# Mutating a minibinder against ThiamineS protein

The target is a bacterial ThiamineS protein.

Target sequence: MGTIELRGFGPLQKKLLEKGYSFPATVEIEENLTGYALLERLDISKNQVEAVFINGIVEGLSHPISPGDRVALLPPGTPGPYRVFLGIIQKKES

Starting binder sequence: SSFEEEEARELISEAARHFKKKGYTKEELRRAYYKYIGEHRGEFSEEELREAKKVLEEILKLL

Folding the sequences together gives this model.
């Protein structure tokens, strides 16, 4: 049992606020939780999240999240200026 | 703006942290930026491109 520091942006911030969380939120988690499991716990659909930052690195939803991590969730409506940089960060591998 | 100032600052910081961890130099990031906007012409308004340039400069300061 431990905690993470979670930030949701835009609509996700609103949703977390409605659930009583702050910006940043302190979220209690068990040991090593996946991004999928975290989203489910927070009642956030994966379709509401475009990118996940874990300790400054964009990771997939299967990547483990551990107590002490800094997690940021970005929605699909990220404004165009920031979307440029998300596009560079999220290069596809072929 | 569509993000609050605090949110925007945190997002810029997260992006800079990413590029640092991936080993980008300022020059490499500038090159990637202009390549991306060239490849994605028409996906962004002129206003969005002006703001994106400001965001680039903020990220470069942290790099």
């Amino acid at each position: 049992m431990g905690t993470i520091e979670l930030r949701g942006f835009g609509p996700l911030q609103k949703k977390l606020l409605e659930k009583g969380y702050s910006f940043p939120a302190t979220v209690e988690i068990e040991e090593n939780l996946t991004g999928y499991a975290l989203l489910e716990r927070l009642d956030i659909s994966k379709n509401q999240v475009e990118a996940v930052f874990i300790n400054g690195i964009v990771e997939g939803l299967s990547h483990p999240i551990s107590p002490g991590d800094r997690v940021a969730l970005l929605p699909p409506g990220t404004p165009g200026p920031y979307r440029v940089f998300l596009g560079i960060i999220q290069k596809k591998e072929s | 703006s569509s993000f609050e100032e605090e949110e925007a600052r945190e997002l810029i910081s997260e992006a800079a942290r990413h590029f640092k961890k991936k080993g980008y130099t300022k020059e490499e990031l500038r090159r990637a930026y202009y390549k991306y906007i060239g490849e994605h012409r028409g996906e962004f308004s002129e206003e969005e491109l002006r703001e994106a340039k400001k965001v680039l400069e903020e990220i470069l300061k942290l790099l």

All structures here are computed, so every binding effect is a prediction rather than a measurement.

## Round 1

Is there any binding benefit from the binder mutations p.Leu11Gly and p.Ile59Pro?

None: they are a large predicted liability against the parent, the best design so far. In the parent, Leu11 rests against target Phe9, Leu74 and Tyr82, and Ile59 against target Phe85. The variant cannot be placed reliably. Glycine removes a hydrophobic side chain and both new residues tend to disrupt helices, so either could be responsible.

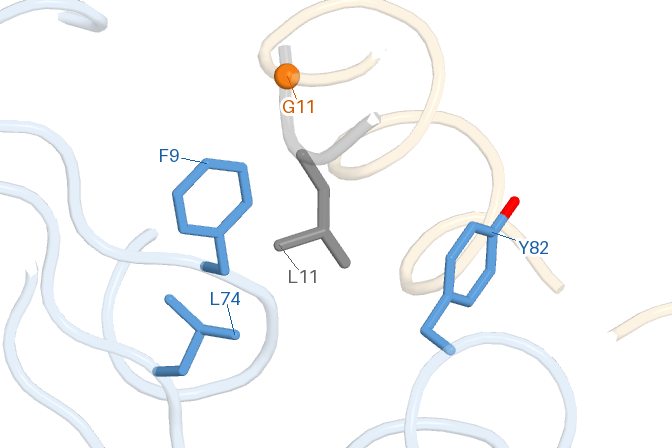
p.Leu11Gly overlaid on the parent's pose, with the old side chain gray, the new residue orange, and target Phe9, Leu74 and Tyr82 blue. In every panel, a dashed line is a polar contact in that particular model; some don't hold up in repeat predictions, and the text doesn't count them.

## Round 2

How does p.Glu10Lys compare with the parent in affinity?

It is predicted to fall far short. Glu10, in the binder's first helix, lies against target Arg7 and Phe23. The variant has no dependable binding arrangement, plausibly because lysine puts a positive charge beside that arginine.

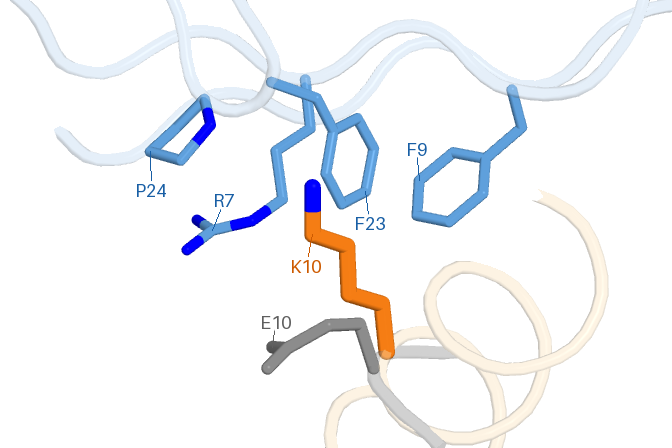
p.Glu10Lys overlaid on the parent's pose, near target Arg7, Phe9 and Phe23.

## Round 3

Should p.Phe44Ser with p.Glu48Ser enhance or reduce affinity?

The pair is expected to reduce it. The binder's loop residue Phe44 covers target Gly80, Arg83 and Val84, whereas serine makes no lasting contact. Ser48 only grazes target Gly80 and Pro81, which glutamate leaned against. The serines are probably too small to cover this target helix.

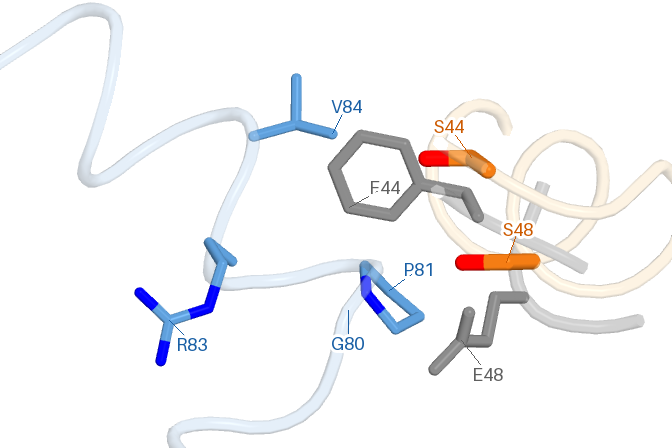
p.Phe44Ser and p.Glu48Ser beside target Gly80, Pro81, Arg83 and Val84.

## Round 4

With p.His18Ala and p.Glu48Asp, is binding tightened or loosened?

Neither, as modelled. Ala18 retains histidine's contact with target Ile89 and adds Phe53, while Asp48 still meets target Gly80 and Pro81. Elsewhere, binder Phe3 loses contacts as the first helix gains others, perhaps an even trade.

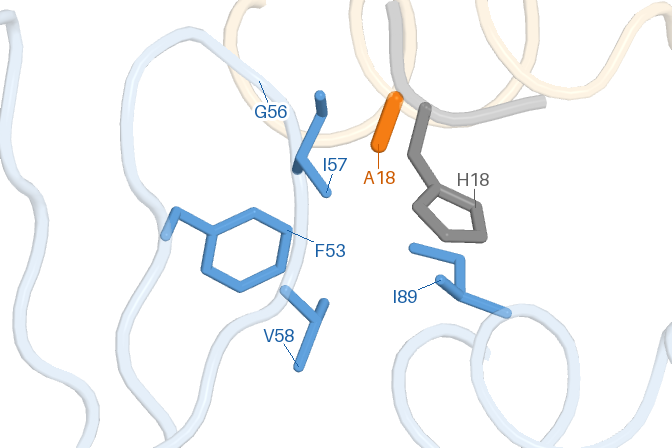
p.His18Ala beside target Phe53, Gly56 and Ile89.

## Round 5

Does p.Val55Ile bring any binding benefit?

No benefit is predicted, and no harm. In the binder's third helix, isoleucine keeps valine's hydrophobic contacts with target Tyr82 and Phe85. It also reaches target Pro81, apparently to little effect.

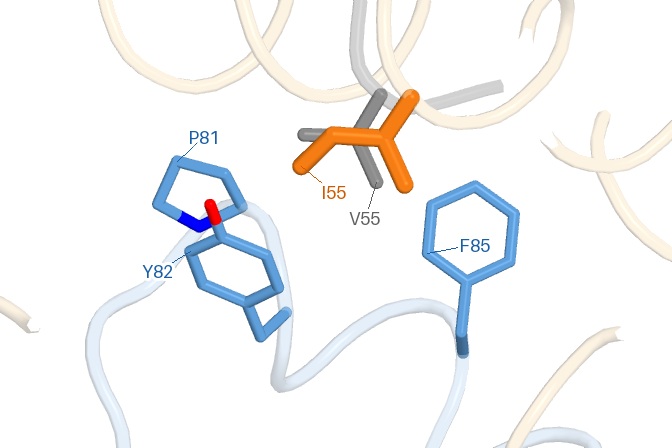
p.Val55Ile beside target Pro81, Tyr82 and Phe85.

## Round 6

How does the affinity of p.Arg17Ser compare with the parent's?

The predictions match closely. Serine removes a positive charge near target Arg70 and only brushes target Gly56, while binder Phe3 loses touch with target Tyr82. The repulsion may be mild, or its relief offset.

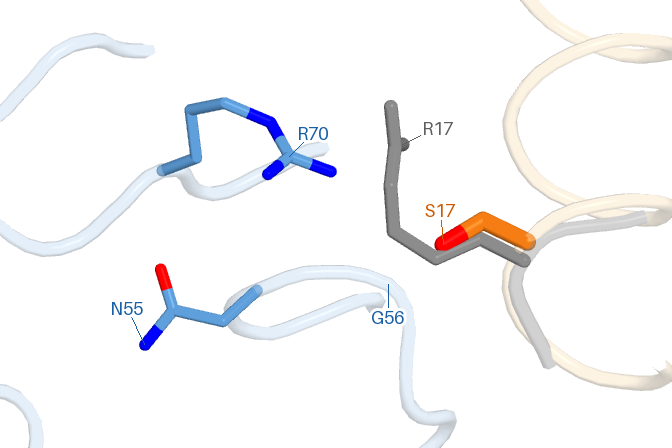
p.Arg17Ser beside target Asn55, Gly56 and Arg70.

## Round 7

Is p.His18Val with p.Lys21Thr affinity-enhancing or affinity-reducing?

It is expected to be neither. Val18 keeps target Ile89 and adds Gly56. Thr21 gives up lysine's hydrogen bond to the target's Asn55 backbone and its contact with Ile57. New contacts from binder Arg17, Phe19 and Lys22 may compensate.

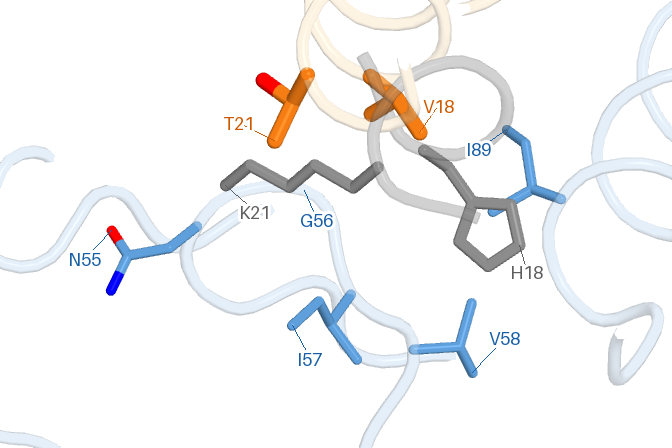
p.His18Val and p.Lys21Thr beside target Asn55, Gly56, Ile57 and Ile89.

## Round 8

Do p.Ser2Gly and p.Val55Ile tighten or loosen binding?

Seemingly neither, going by the prediction. Binder position 2 skims target Pro79 as either serine or glycine, and Ile55 again adds target Pro81 to its aromatic neighbours.

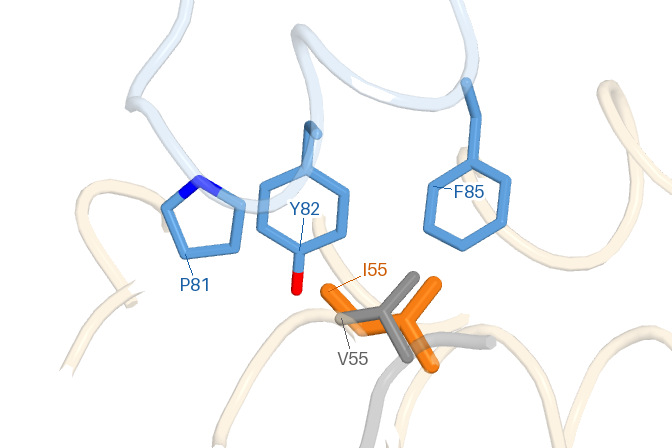
p.Val55Ile with target Pro81, Tyr82 and Phe85.

## Round 9

Is anything gained from p.Ser13Arg with p.Val55Ile?

Predicted binding neither gains nor suffers. Neither serine nor arginine at binder position 13 engages the target consistently, and Ile55 repeats its earlier contacts. The starting design is still the parent.

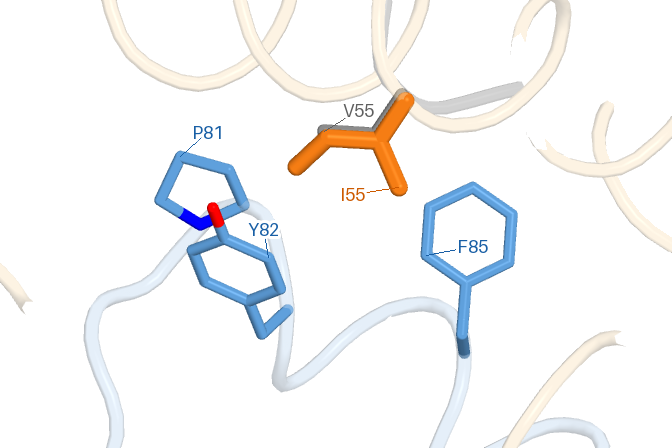
p.Val55Ile against target Pro81, Tyr82 and Phe85.

## Round 10

How does p.Glu4Ser with p.Glu48Asp compare with the parent?

It far outperforms it in predicted affinity, and both mutations carry forward. Binder loop position 4 has no stable target contact before or after, and the shorter Asp48 still meets target Gly80 and Pro81. Elsewhere, binder Phe3 reaches target Gly10, and binder His18 forms a backbone-to-backbone hydrogen bond with target Gly56. The binder may settle differently, but the mutated residues' own contacts do not explain the gain, and neither mutation is tested alone.

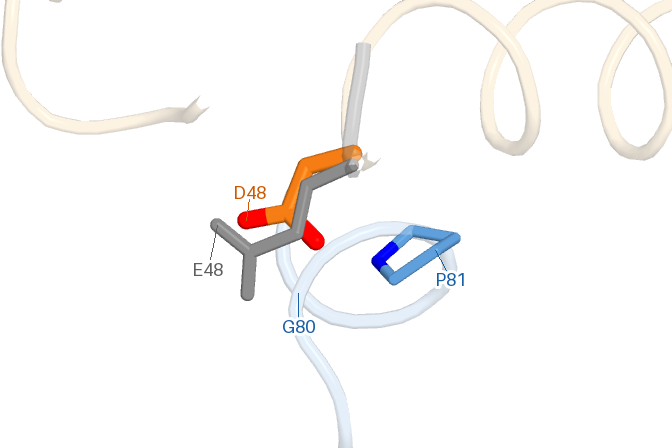
p.Glu48Asp beside target Gly80 and Pro81.

## Round 11

Should p.Arg17Leu with p.Val55Tyr raise or lower affinity?

It is expected to do neither. Leu17 removes the charge near target Arg70 and meets Asn55 as well as Gly56, while Tyr55 adds target Pro81. These gains may be cancelled as binder Glu14 parts from target Phe53 and binder His18 loses its backbone hydrogen bond.

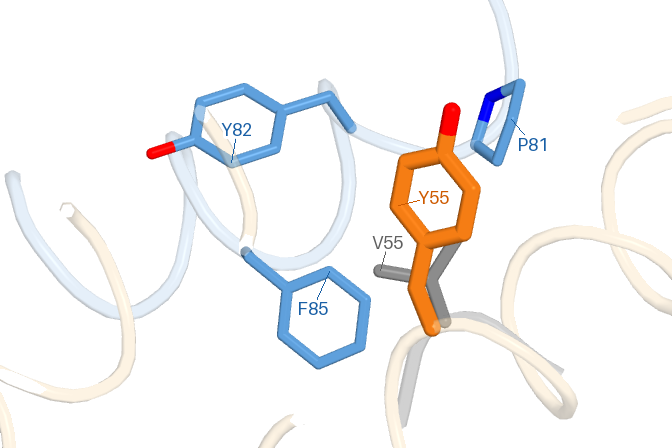
p.Val55Tyr beside target Pro81, Tyr82 and Phe85.

## Round 12

With p.Phe19Asn, is binding tightened or loosened?

Greatly loosened, by the look of the model. Phe19, in the binder's first helix, nestles against target Ile88 and Ile89. The variant finds no convincing placement, probably because a small polar amide suits those hydrophobic side chains poorly.

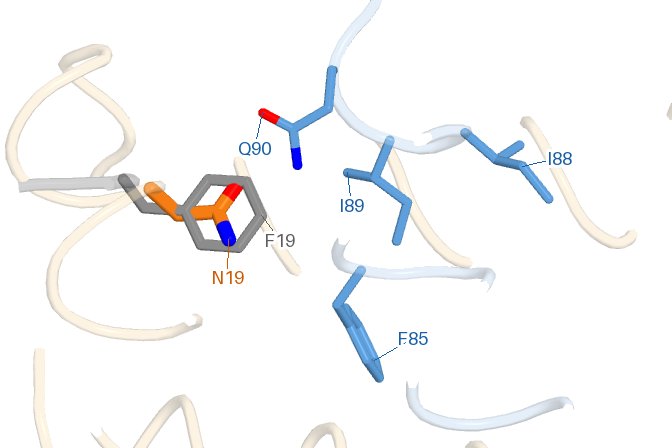
p.Phe19Asn overlaid on the parent's pose, near target Phe85, Ile88 and Ile89.

## Round 13

Is there any binding benefit from p.Ala15Phe?

Yes, a large predicted benefit, and the variant becomes the parent. Ala15, in the binder's first helix, scarcely reaches target Phe53 and Ile89. Phenylalanine presses against both, plus target Tyr82, Phe85 and Leu86, apparently filling a hydrophobic pocket that alanine left empty. Binder His18 also gains contact with target Val58 and a hydrogen bond to target Glu93.

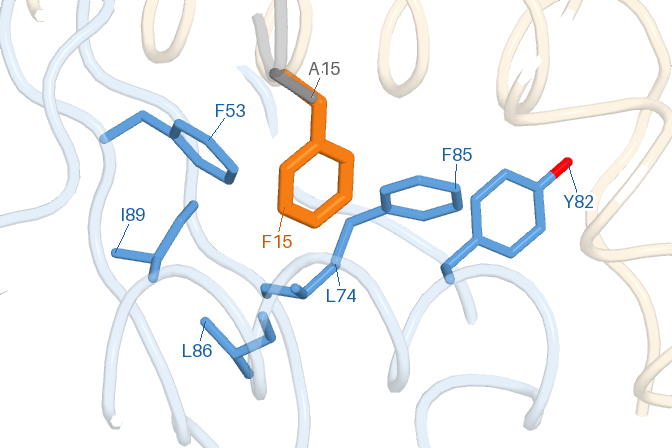
p.Ala15Phe among target Phe53, Leu74, Tyr82, Phe85, Leu86 and Ile89.

## Round 14

How does p.His18Lys with p.Glu39Gln measure up to the parent?

Its predicted affinity falls far short. His18 now hydrogen-bonds with target Gly56, Val58 and Glu93, whereas lysine merely lies against target Gly56 and Ile89. In the binder's second helix, Gln39 turns a salt bridge with target Lys91 into a hydrogen bond. Either loss could matter.

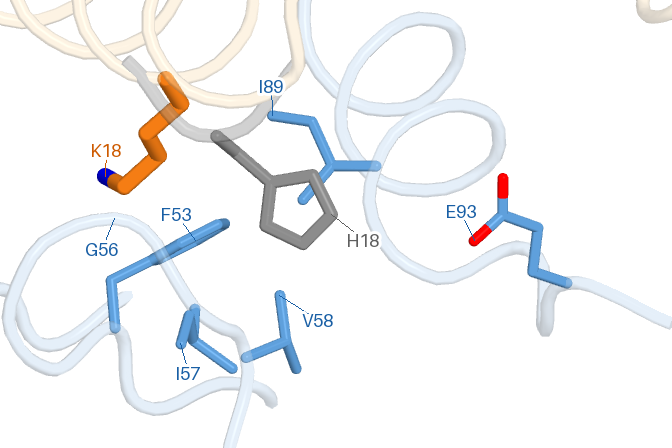
p.His18Lys beside target Gly56, Val58, Ile89 and Glu93.

## Round 15

Is p.Ser13Lys with p.Ile59Met likely to enhance or reduce affinity?

It is expected to enhance it, and both mutations are kept. Lys13, like serine, makes no persistent target contact, and Met59, like isoleucine, sits against target Phe85. Binder Ala32 gains contact with target Ile88, and binder Phe44 with target Arg83. Subtle repacking is possible, but the contacts single out neither mutation.

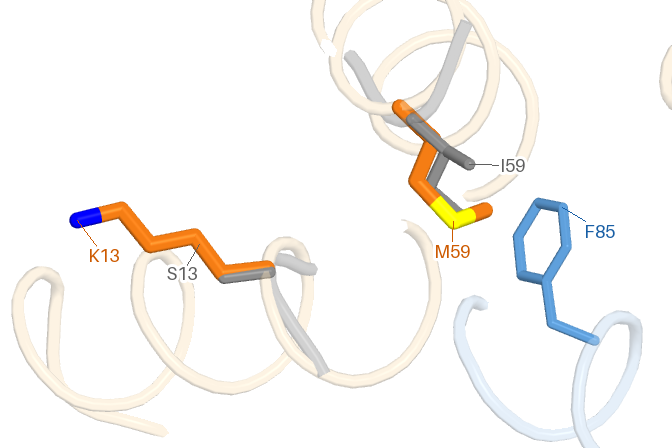
p.Ser13Lys and p.Ile59Met, shown with target Phe85.

## Round 16

Do p.Phe15Leu and p.His18Ser tighten or loosen binding?

They loosen it greatly, according to the prediction. Leu15 keeps target Phe53 and Phe85 but loses Leu74, Tyr82, Leu86 and Ile89, suggesting an underfilled pocket. Ser18 hydrogen-bonds to the target's Gly56 backbone and touches Ile89, but loses Ile57, Val58 and Glu93.

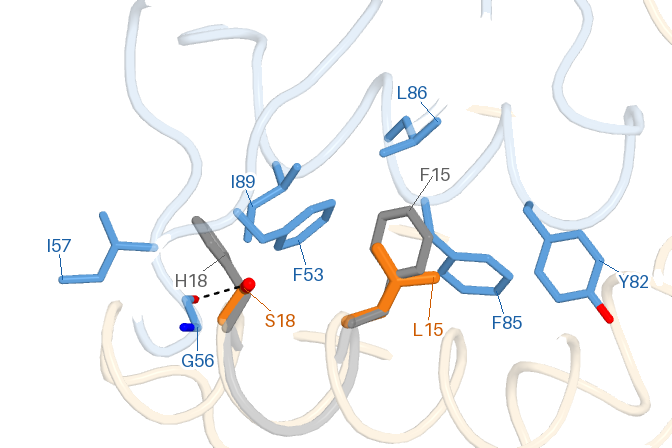
p.Phe15Leu and p.His18Ser among target Phe53, Gly56, Tyr82, Phe85 and Ile89.

## Round 17

Does p.His18Ser alone offer any binding benefit?

None: it is a predicted liability, and the parent stays. Serine again holds target Gly56 and Ile89 but seems too short to reproduce histidine's bonds to target Val58 and Glu93. The setback is smaller than in round 16, implying that p.Phe15Leu adds harm of its own.

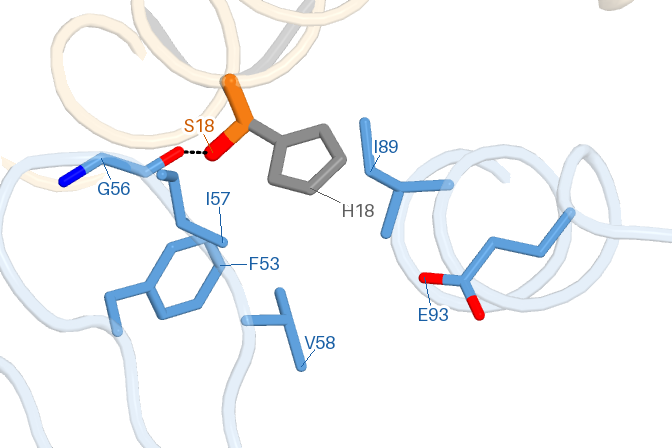
p.His18Ser beside target Gly56, Val58, Ile89 and Glu93.

## The best design and what the target wants

The round 15 variant ranks best, with far better predicted binding than the start. It carries p.Glu4Ser, p.Ser13Lys, p.Ala15Phe, p.Glu48Asp and p.Ile59Met.

Final binder sequence: SSFSEEEARELIKEFARHFKKKGYTKEELRRAYYKYIGEHRGEFSEEDLREAKKVLEEMLKLL

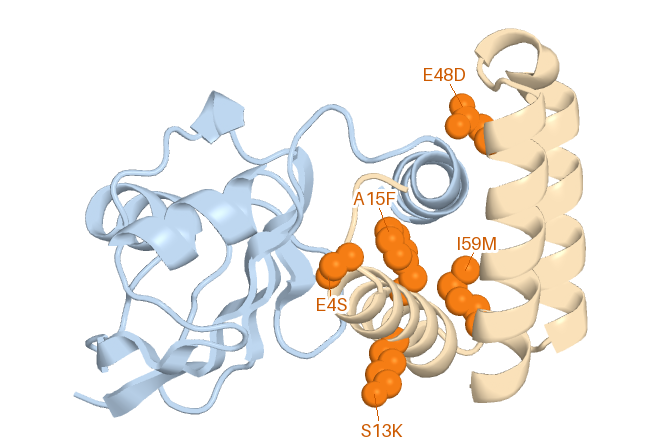
The final complex, with the target pale blue, the binder pale orange and side chains that differ from the start as orange spheres.

The predictions favor large hydrophobic side chains along the binder's first helix. The clearest case is Phe15, in the pocket around target Phe53, Tyr82 and Phe85, where alanine and leucine appear too small. Binder Phe19 covers target Ile88 and Ile89. Binder Leu11 and the loop's Phe44 probably matter too, though each is changed only within a pair.

They also favor matched polar partners: an acidic Glu10 facing target Arg7, His18 once it can bond to target Val58 and Glu93, and possibly Glu39 facing target Lys91. On the binder, Ser4 with Asp48 and Lys13 with Met59 are favored as pairs, for unclear reasons, while positions 17 and 55 tolerate the replacements tried.

The models argue against a positive charge at binder position 10, small or polar replacements for the interface phenylalanines, and probably glycine or proline within the contacting helices.